Target, Ribonuclease R winged-helix domain-containing protein: MDNLISNQILELINSSDEPLETKEIEEKIKDKIKHETVTRTKIFYRLNNLRGEGLIKGKFIGSGKGVWVWWGSKLFDKEIKQ

Starting antibody Fv, numbered sequentially along each chain: VH: QVELVQSGAEVKKPGESLKISCKGSGYTFTSLPLGWVRQAPGKGLEWMGIIWPRRSNTRYSPSFQGQVTISADKSISTAYLQWSSLKASDTAMYYCATMGLDNPAYDYWGQGTLVTVSS VL: DIALTQPASVSGSPGQSITISCTGTSSFDISDNDVSWYQQHPGKAPKLMIYDTSSRASGVSNRFSGSKSGNTASLTISGLQAEDEADYYCSSLDDTTASTVFGGGTKLTVL

The two are predicted to dock like this:
């Protein structure tokens, strides 16, 4: 179960044609897994580790009360394939 | 049997450079992020930053951004905390600790490295 | 400034139960965040006691329990013993800065 959540997040992000906010990812993963121990902290922590490992990219947009936006391999290659 | 062994205590003067180390064993060093935590004498714990050793990506507390450098040499399973110019206010105990894969909790801690910067 | 507020000190007698609080601020709300708790004896490294708000770390006595209600997390120690006398820190991941935050710490005295 521990790696399942990270794999589901990675699949979701890599299949997306658009960057996703943390809340969007949290909502979709909670719907998919239906696991009561899945919290915002665990979702964000896994996102931050996936970014730290270089498997996804993430950026904090705005000042102060901004949001994190995450994107995967589809968007890595988009500008290269122009 | 995760173990983090830190380098020995340091006595330095203001303006000197310093690099302290944290060697991990009993796990795959690149599989877990590693953080640094400061504790000034008689004070609480302060998070300084974290490194993901596989690609050496780092993140710093806003309070320590630009003040220290966190690095790692994964070939010897060792993380580092480094100052280019020490201040007396850098006198503190410094801990390294690993953060688990599934939760943002520090499961294993080094024994600490006391850094004393005398005026 | 400290984003997680703890009382500076708490005391209790052997055998009693005590609770240490950890409250987020308006700028750092922990109601939807997990909290961890660390114990630190003088001269020693911190030890993880509670993770995921209520899960005990390996080897931690069931006298230690964690909970959260709204923006306040609590560590409860039942059946106080002399060795419980230590400093206690709460911690959480700030998902704005991607930084770990520690509370200011609580000194527990067993009288």
């Amino acid at each position: 179960m521990d790696n399942l959540i990270s794999n589901q997040i990675l699949e979701l992000i890599n299949s997306s044609d658009e960057p996703l906010e943390t809340k969007e990812i949290e909502e979709k993963i909670k719907d998919k897994i239906k696991h009561e121990t899945v919290t915002r902290t665990k979702i964000f922590y896994r996102l931050n580790n996936l970014r730290g490992e270089g498997l996804i990219k993430g950026k904090f947009i705005g000042s102060g009360k901004g949001v994190w936006v995450w994107w995967g391999s589809k968007l890595f290659d988009k500008e290269i394939k122009q | 049997q995760v173990e983090l062994v830190q380098s020995g205590a340091e006595v330095k003067k203001p303006g000197e450079s310093l690099k302290i180390s944290c060697k991990g064993s009993g796990y795959t060093f690149t599989s877990l992020p590693l953080g640094w935590v400061r504790q000034a004498p008689g004070k609480g714990l302060e998070w300084m930053g974290i490194i993901w050793p596989r690609r050496s990506n780092t993140r710093y507390s806003p309070s320590f951004q630009g003040q220290v450098t966190i690095s790692a040499d994964k070939s010897i399973s060792t993380a580092y905390l480094q100052w280019s110019s020490l201040k007396a206010s850098d006198t503190a105990m410094y801990y390294c600790a690993t953060m688990g894969l599934d939760n943002p909790a520090y499961d294993y801690w080094g024994q600490g490295t006391l850094v004393t910067v005398s005026s | 400034d400290i984003a997680l507020t703890q009382p500076a000190s708490v005391s209790g007698s052997p055998g009693q139960s005590i609770t240490i609080s950890c409250t987020g601020t308006s700028s750092f709300d922990i109601s939807d965040n997990d909290v961890s708790w660390y114990q630190q004896h003088p001269g020693k490294a911190p030890k993880l006691m509670i993770y995921d708000t209520s899960s005990r770390a390996s080897g931690v006595s069931n006298r230690f329990s964690g909970s959260k209600s709204g923006n306040t997390a609590s560590l409860t120690i039942s059946g106080l013993q002399a060795e419980d006398e230590a400093d206690y820190y709460c911690s959480s991941l700030d998902d704005t800065t991607a930084s770990t935050v520690f509370g200011g710490g609580t000194k527990l005295t067993v009288l």

All structures and effects on binding below were computed predictions, and none was measured.

## Mutant 1: light-chain S26K

With light-chain S26K introduced, predicted binding held about steady. Ser26, in CDR-L1, had only grazed target Lys65, and the lysine found no lasting partner. A backbone hydrogen bond appeared between heavy-chain Asn103 and target Tyr45, without evident benefit. Position 26 seemed too peripheral for the added charge to matter, and the starting sequence remained the working design.

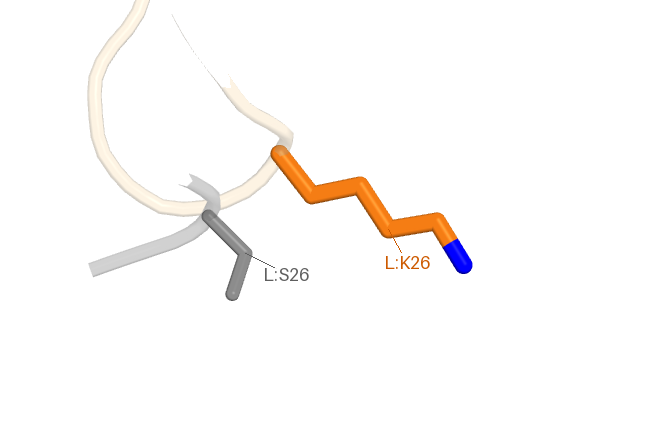
Light-chain S26K, with the old side chain in gray and the new in orange; target residues, blue in close-ups, lay too far away to be drawn. In every panel, a dashed line is a polar contact in that particular model; some don't hold up in repeat predictions, and the text doesn't count them.

## Mutant 2: light-chain D34N

Light-chain D34N left the antibody far less sticky toward the target in the prediction. Asp34, in CDR-L1, had rested against target Thr39 and Thr41, with a hydrogen bond to the first and a backbone hydrogen bond to the second. The mutant could not be placed reliably on the target, so its contacts were unknown. Asparagine has nearly the shape of aspartate but lacks its charge, which suggested that the carboxylate mattered. Asp34 was kept.

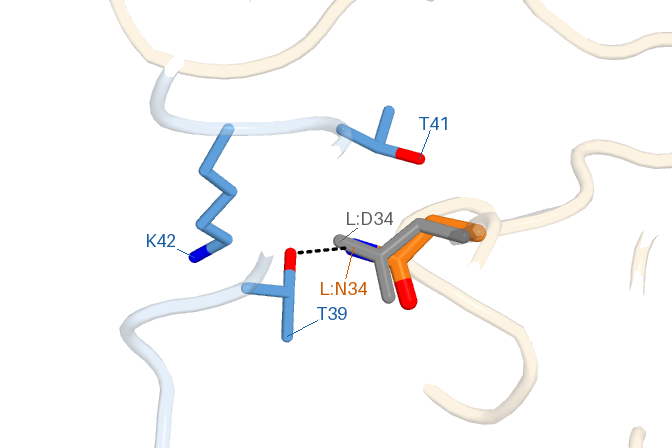
Light-chain D34N beside target Thr39, Thr41 and Lys42.

## Mutant 3: heavy-chain W52E and N103Y

Upon heavy-chain W52E and N103Y, the complex was predicted to form less readily. Trp52, in CDR-H2, had lain against target Asn48 and Gly52 and hydrogen-bonded to Asn49, while Asn103 in CDR-H3 had only brushed target Tyr45. No trustworthy arrangement emerged for the mutant. A glycine leaves a helix surface open for a broad ring to cover, so losing tryptophan was a plausible cost, but the substitutions were not tested apart. Both were dropped.

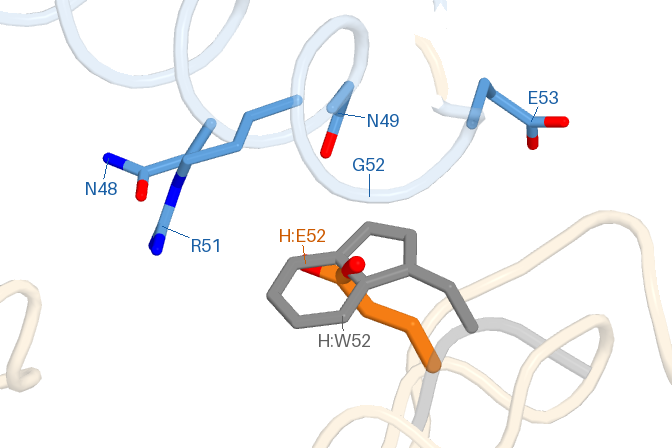
Heavy-chain W52E with target Asn48, Asn49, Arg51, Gly52 and Glu53.

## Mutant 4: heavy-chain G100R

Set against the working design, the heavy-chain G100R mutant was predicted to bind tighter. Gly100, in CDR-H3, had made a backbone hydrogen bond to target Tyr45, whereas the arginine held no stable contact.

Elsewhere, heavy-chain Trp52 met target Glu53, heavy-chain Arg55 bonded to the backbone of target Gly54, and light-chain Asp32 gained a backbone hydrogen bond to target Thr41. In exchange, heavy-chain Asp102 lost its salt bridge to target Arg46, heavy-chain Pro104 left target Thr41, and light-chain Asp34 lost its bond to target Thr39. This trade did not clearly explain the gain. G100R entered the working design.

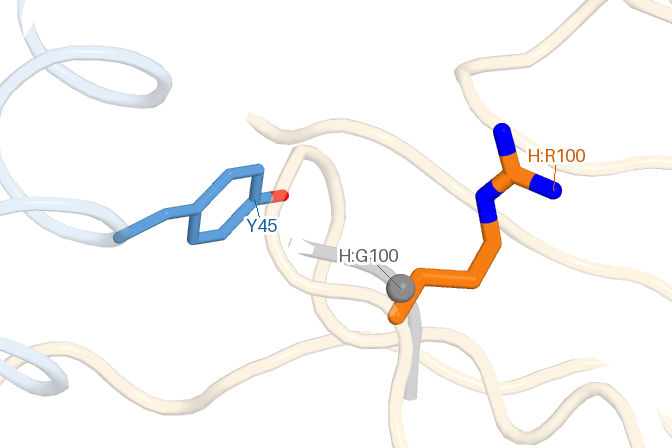
Heavy-chain G100R near target Tyr45.

## Mutant 5: heavy-chain P33Q and L101Y

Introducing heavy-chain P33Q and L101Y gave much looser predicted binding. Pro33 in CDR-H1 and Leu101 in CDR-H3 had each just reached target Asn49. Gln33 now hydrogen-bonded to target Tyr45, and Tyr101 leaned on target Asp2. Among other shifts, light-chain Ala98 came away from target Trp68, and the recently gained bonds to target Gly54 and Thr41 disappeared. Removing a rigid proline or adding a larger ring may have disturbed the loops by more than the new contacts repaid. Neither was retained.

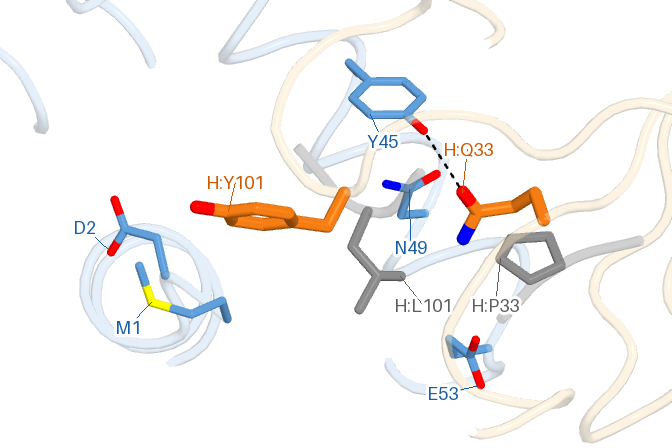
Heavy-chain L101Y and P33Q with target Met1, Asp2, Tyr45, Asn49 and Glu53.

## Mutant 6: light-chain D34T, D52W and L93Y

Together, light-chain D34T, D52W and L93Y made the modelled antibody far less sticky. In the working design, Asp34 and CDR-L2 Asp52 both formed salt bridges with target Lys42. Thr34 made no persistent contact, and the new tryptophan lay against target Thr41 and Lys42 without offering a countercharge.

In CDR-L3, Leu93 had contacted target Phe44 and Tyr45; tyrosine kept only Tyr45 and added a hydrogen bond to target Asn48. Light-chain Asp95 also traded its backbone bond with target Trp68 for one with Asn48. Lost charge pairing and altered aromatic packing could both have contributed. All three were discarded.

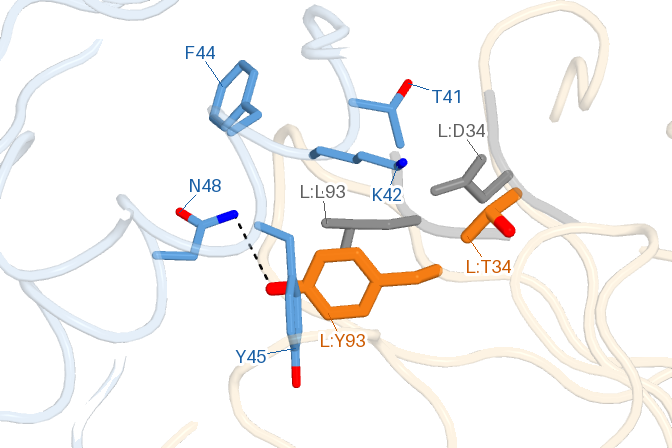
Light-chain L93Y and D34T with target Thr41, Lys42, Phe44, Tyr45 and Asn48.

## Mutant 7: heavy-chain M99Q and light-chain I30L

After heavy-chain M99Q and light-chain I30L, the computed complex formed more readily. Met99, in CDR-H3, had no lasting contact in the working design, but glutamine both lay against target Tyr45 and hydrogen-bonded to it. An amide of similar reach suits a tyrosine, which offers a hydroxyl as well as a ring. Light-chain position 30 made no stable contact before or after.

Around target Thr39 and Thr41, light-chain Asp34 and Asn33 gained hydrogen bonds and heavy-chain Pro104 returned, while the contacts gained with G100R faded. Gln99 offered the more direct explanation, though an indirect effect of Leu30 could not be excluded. Both were carried forward.

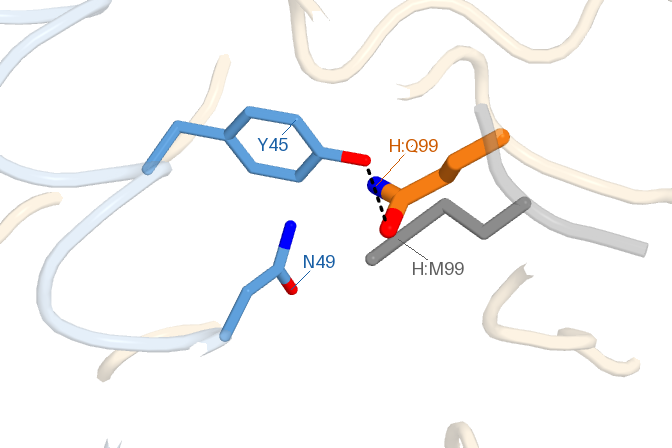
Heavy-chain M99Q beside target Tyr45 and Asn49.

## Mutant 8: light-chain D52S

Compared with the working design, light-chain D52S was expected to bind more weakly. Asp52 had formed a salt bridge with target Lys42, and the short, neutral serine held on to nothing. No other contact changed, so this single substitution pointed to the value of an acid facing that lysine. Asp52 stayed.

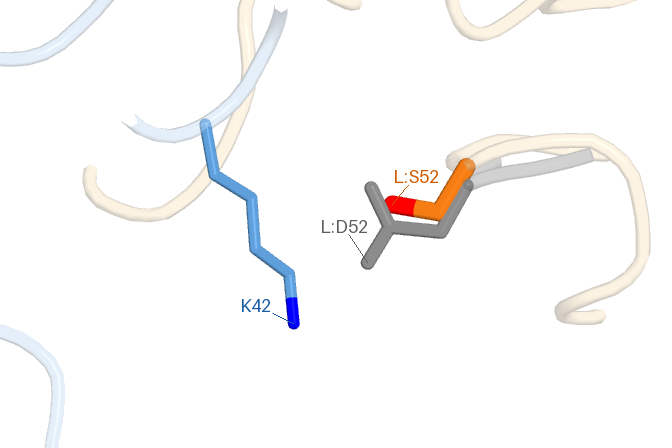
Light-chain D52S near target Lys42.

## Mutant 9: heavy-chain N103S

When heavy-chain N103S was introduced, modelled binding stayed about level. Asn103 made a backbone hydrogen bond to target Tyr45, and serine preserved it. A main-chain contact could presumably survive the exchange of one small polar side chain for another. The working design was unchanged.

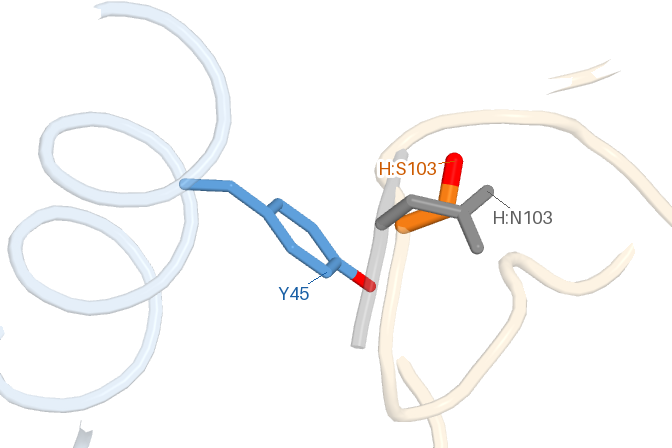
Heavy-chain N103S beside target Tyr45.

## Mutant 10: heavy-chain W52R and R55A

Heavy-chain W52R and R55A rendered the antibody less sticky by prediction. Arg52 still covered target Asn48 and Gly52 and bonded to Asn49, much as tryptophan had. Arg55 had bonded to the backbone of target Glu53 and rested on Gly54, whereas alanine only skimmed target Gly52.

Hydrogen bonds also vanished from heavy-chain Asn57 to target Gly52, heavy-chain Asn103 to target Tyr45, and light-chain Asn33 to target Thr41. CDR-H2 may have sat less securely with a flexible arginine in place of the ring, although the two substitutions' effects could not be separated. Neither was adopted.

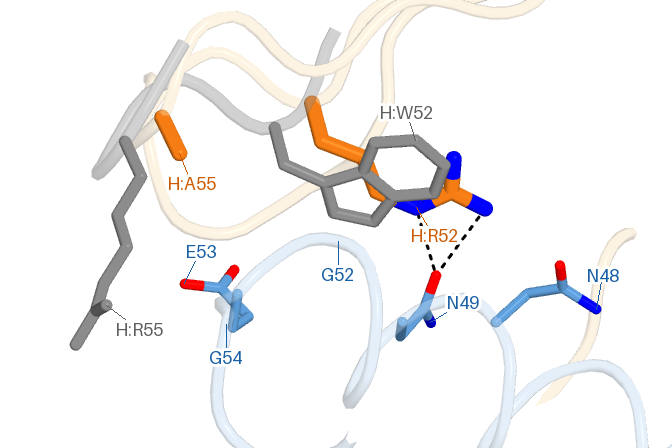
Heavy-chain W52R and R55A with target Asn48, Asn49, Gly52, Glu53 and Gly54.

## Mutant 11: heavy-chain R55K and R100G, light-chain D95L

Upon heavy-chain R55K and R100G with light-chain D95L, the complex was predicted to form about as readily. Lys55 lay against target Glu53 without arginine's bond to its backbone. Gly100 kept the backbone hydrogen bond to target Tyr45 that Arg100 had by then acquired.

In CDR-L3, Leu95 gave up aspartate's salt bridge to target Arg40 but nestled against Arg40, Thr41 and Phe44, keeping the backbone bond to target Trp68. Nonpolar packing may have compensated for the charge pair, or the substitutions may have offset one another. None was carried forward.

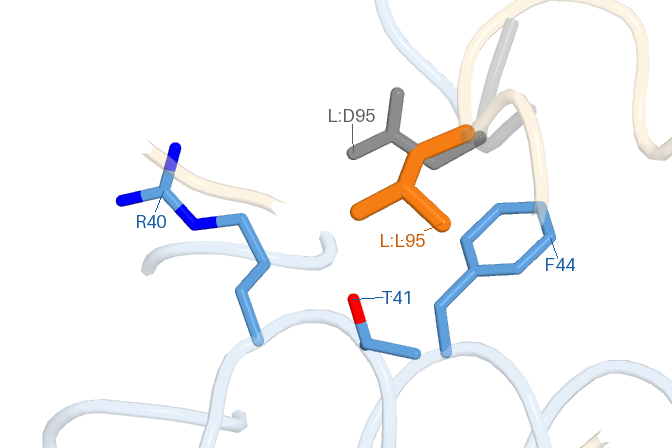
Light-chain D95L with target Arg40, Thr41 and Phe44.

## Mutant 12: light-chain D94N and A98F

Against the working design, the mutant with light-chain D94N and A98F was computed to bind far more weakly. Position 94 only grazed target Phe44 with either side chain. Ala98 had fitted against target Phe44 and Trp68, and phenylalanine extended to target Asn48 and Trp70 as well. The wider contact did not account for the loss. The ring may have crowded a site suited to a methyl group, or Asp94 may have supported the shape of CDR-L3. Both were set aside.

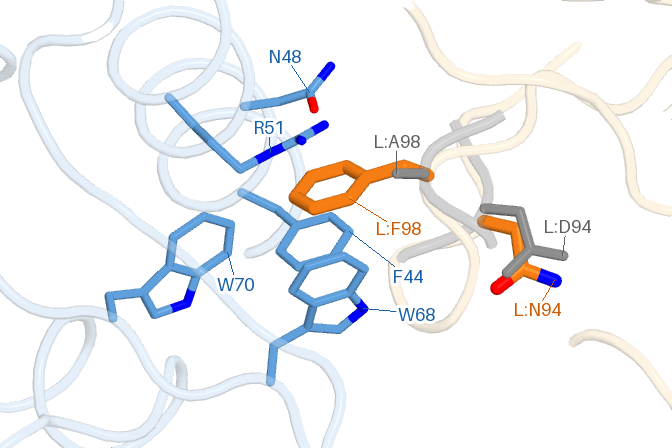
Light-chain A98F and D94N with target Phe44, Asn48, Arg51, Trp68 and Trp70.

## Mutant 13: heavy-chain R59F and R100N, light-chain N33L

Introducing heavy-chain R59F and R100N with light-chain N33L gave tighter predicted binding. Arg59, in CDR-H2, had touched target Trp68 but sat close to the like charge of target Arg51, which the neutral phenylalanine merely brushed. Asn100 retained the backbone bond to target Tyr45. Leu33 lost asparagine's hydrogen bond to target Thr41 and scarcely reached it.

Meanwhile, heavy-chain Asp102 gained salt bridges to target Lys42 and Arg46, plus a backbone hydrogen bond to Arg46. Shedding two positive charges plausibly suited this basic helix, but no single substitution could be credited. All three entered the working design.

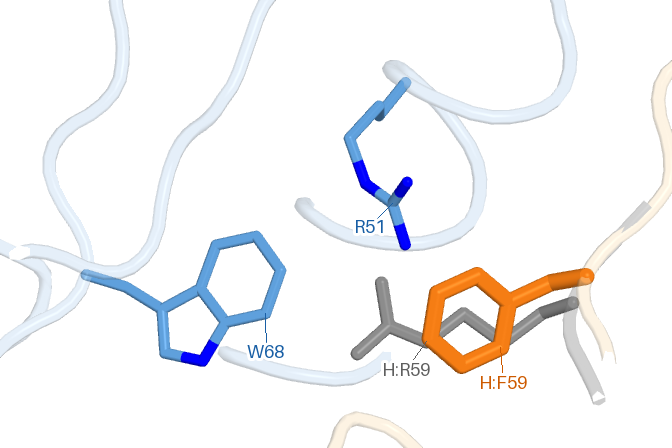
Heavy-chain R59F near target Arg51 and Trp68.

## Mutant 14: heavy-chain R55G and F59R

Heavy-chain R55G and F59R left the antibody about as sticky in the prediction. Gly55 lost the hydrogen bond to the backbone of target Glu53. The restored Arg59 again lay on target Trp68 near Arg51, and heavy-chain Asp102 added packing and a backbone bond with target Asp2. Unless opposing effects cancelled, neither position was decisive, which cautioned against attributing the previous gain to Phe59 alone. The working design kept Arg55 and Phe59.

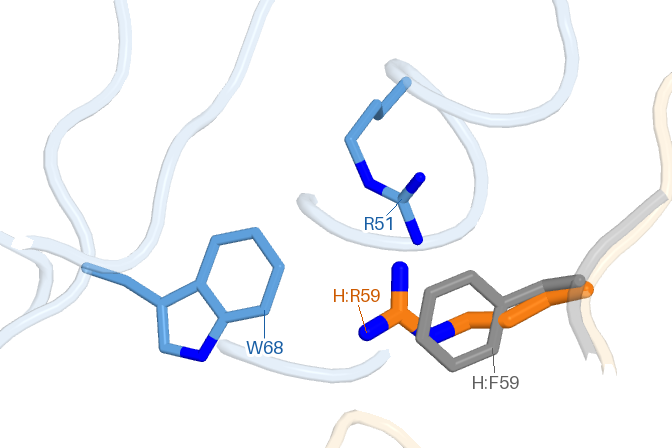
Heavy-chain F59R near target Arg51 and Trp68.

## Mutant 15: light-chain T96V

With light-chain T96V, the modelled complex formed about as readily. Thr96, in CDR-L3, had rested on target Phe60 and made a backbone hydrogen bond to target Trp68. Valine, nearly the same shape, did both, so the hydroxyl appeared dispensable. Thr96 was retained.

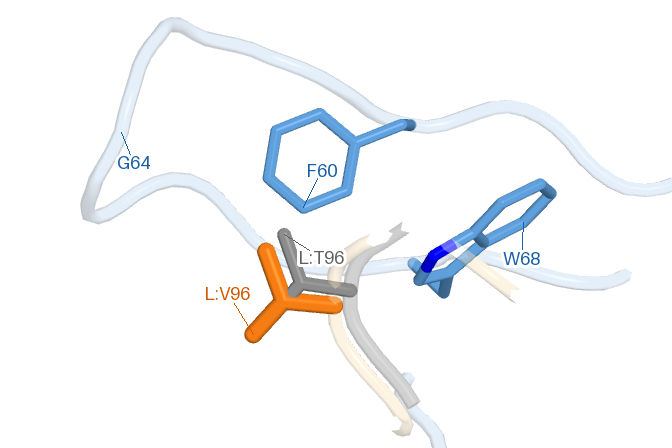
Light-chain T96V with target Phe60, Gly64 and Trp68.

## Final design

Mutant 13 was the best overall, carrying heavy-chain R59F, M99Q and G100N and light-chain I30L and N33L relative to the start. It was predicted to bind far better than the starting antibody, and its interface was modelled with confidence.

Final sequence: VH: QVELVQSGAEVKKPGESLKISCKGSGYTFTSLPLGWVRQAPGKGLEWMGIIWPRRSNTFYSPSFQGQVTISADKSISTAYLQWSSLKASDTAMYYCATQNLDNPAYDYWGQGTLVTVSS VL: DIALTQPASVSGSPGQSITISCTGTSSFDLSDLDVSWYQQHPGKAPKLMIYDTSSRASGVSNRFSGSKSGNTASLTISGLQAEDEADYYCSSLDDTTASTVFGGGTKLTVL

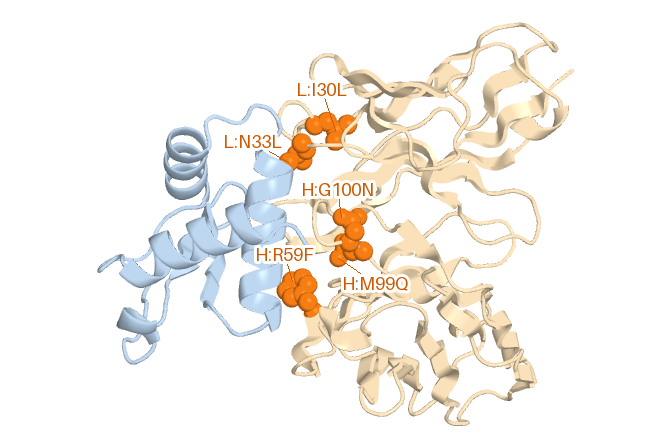
The whole final complex, with the target in pale blue, the antibody in pale orange and side chains that differ from the start as orange spheres.

## What the predictions favored

The predictions favored acids along the target helix running from Arg40 to Glu53. Light-chain Asp34, beside target Thr39 and Thr41, and light-chain Asp52, opposite target Lys42, had the clearest support, since a neutral replacement of either alone weakened predicted binding. Heavy-chain Asp102 paired with target Lys42 and Arg46 but was never varied.

Target Phe44, Tyr45 and Trp68 were met by modest nonpolar side chains at light-chain Leu93 and Ala98 and heavy-chain Pro104, with the amide of heavy-chain Gln99 bonding to Tyr45. Farther along, the broad ring of heavy-chain Trp52 covered target Asn48 and Gly52, and heavy-chain Arg54 paired with target Glu53. Positions that bonded through the backbone, including heavy-chain 103 and light-chain 96, tolerated conservative substitutions.

The changes to avoid were neutralizing light-chain Asp34 or Asp52 and, on evidence from combined substitutions only, replacing heavy-chain Trp52 or placing aromatic rings at light-chain 93 and 98 or heavy-chain 101. Those rings made new contacts, yet every mutant carrying one was predicted to bind far more weakly.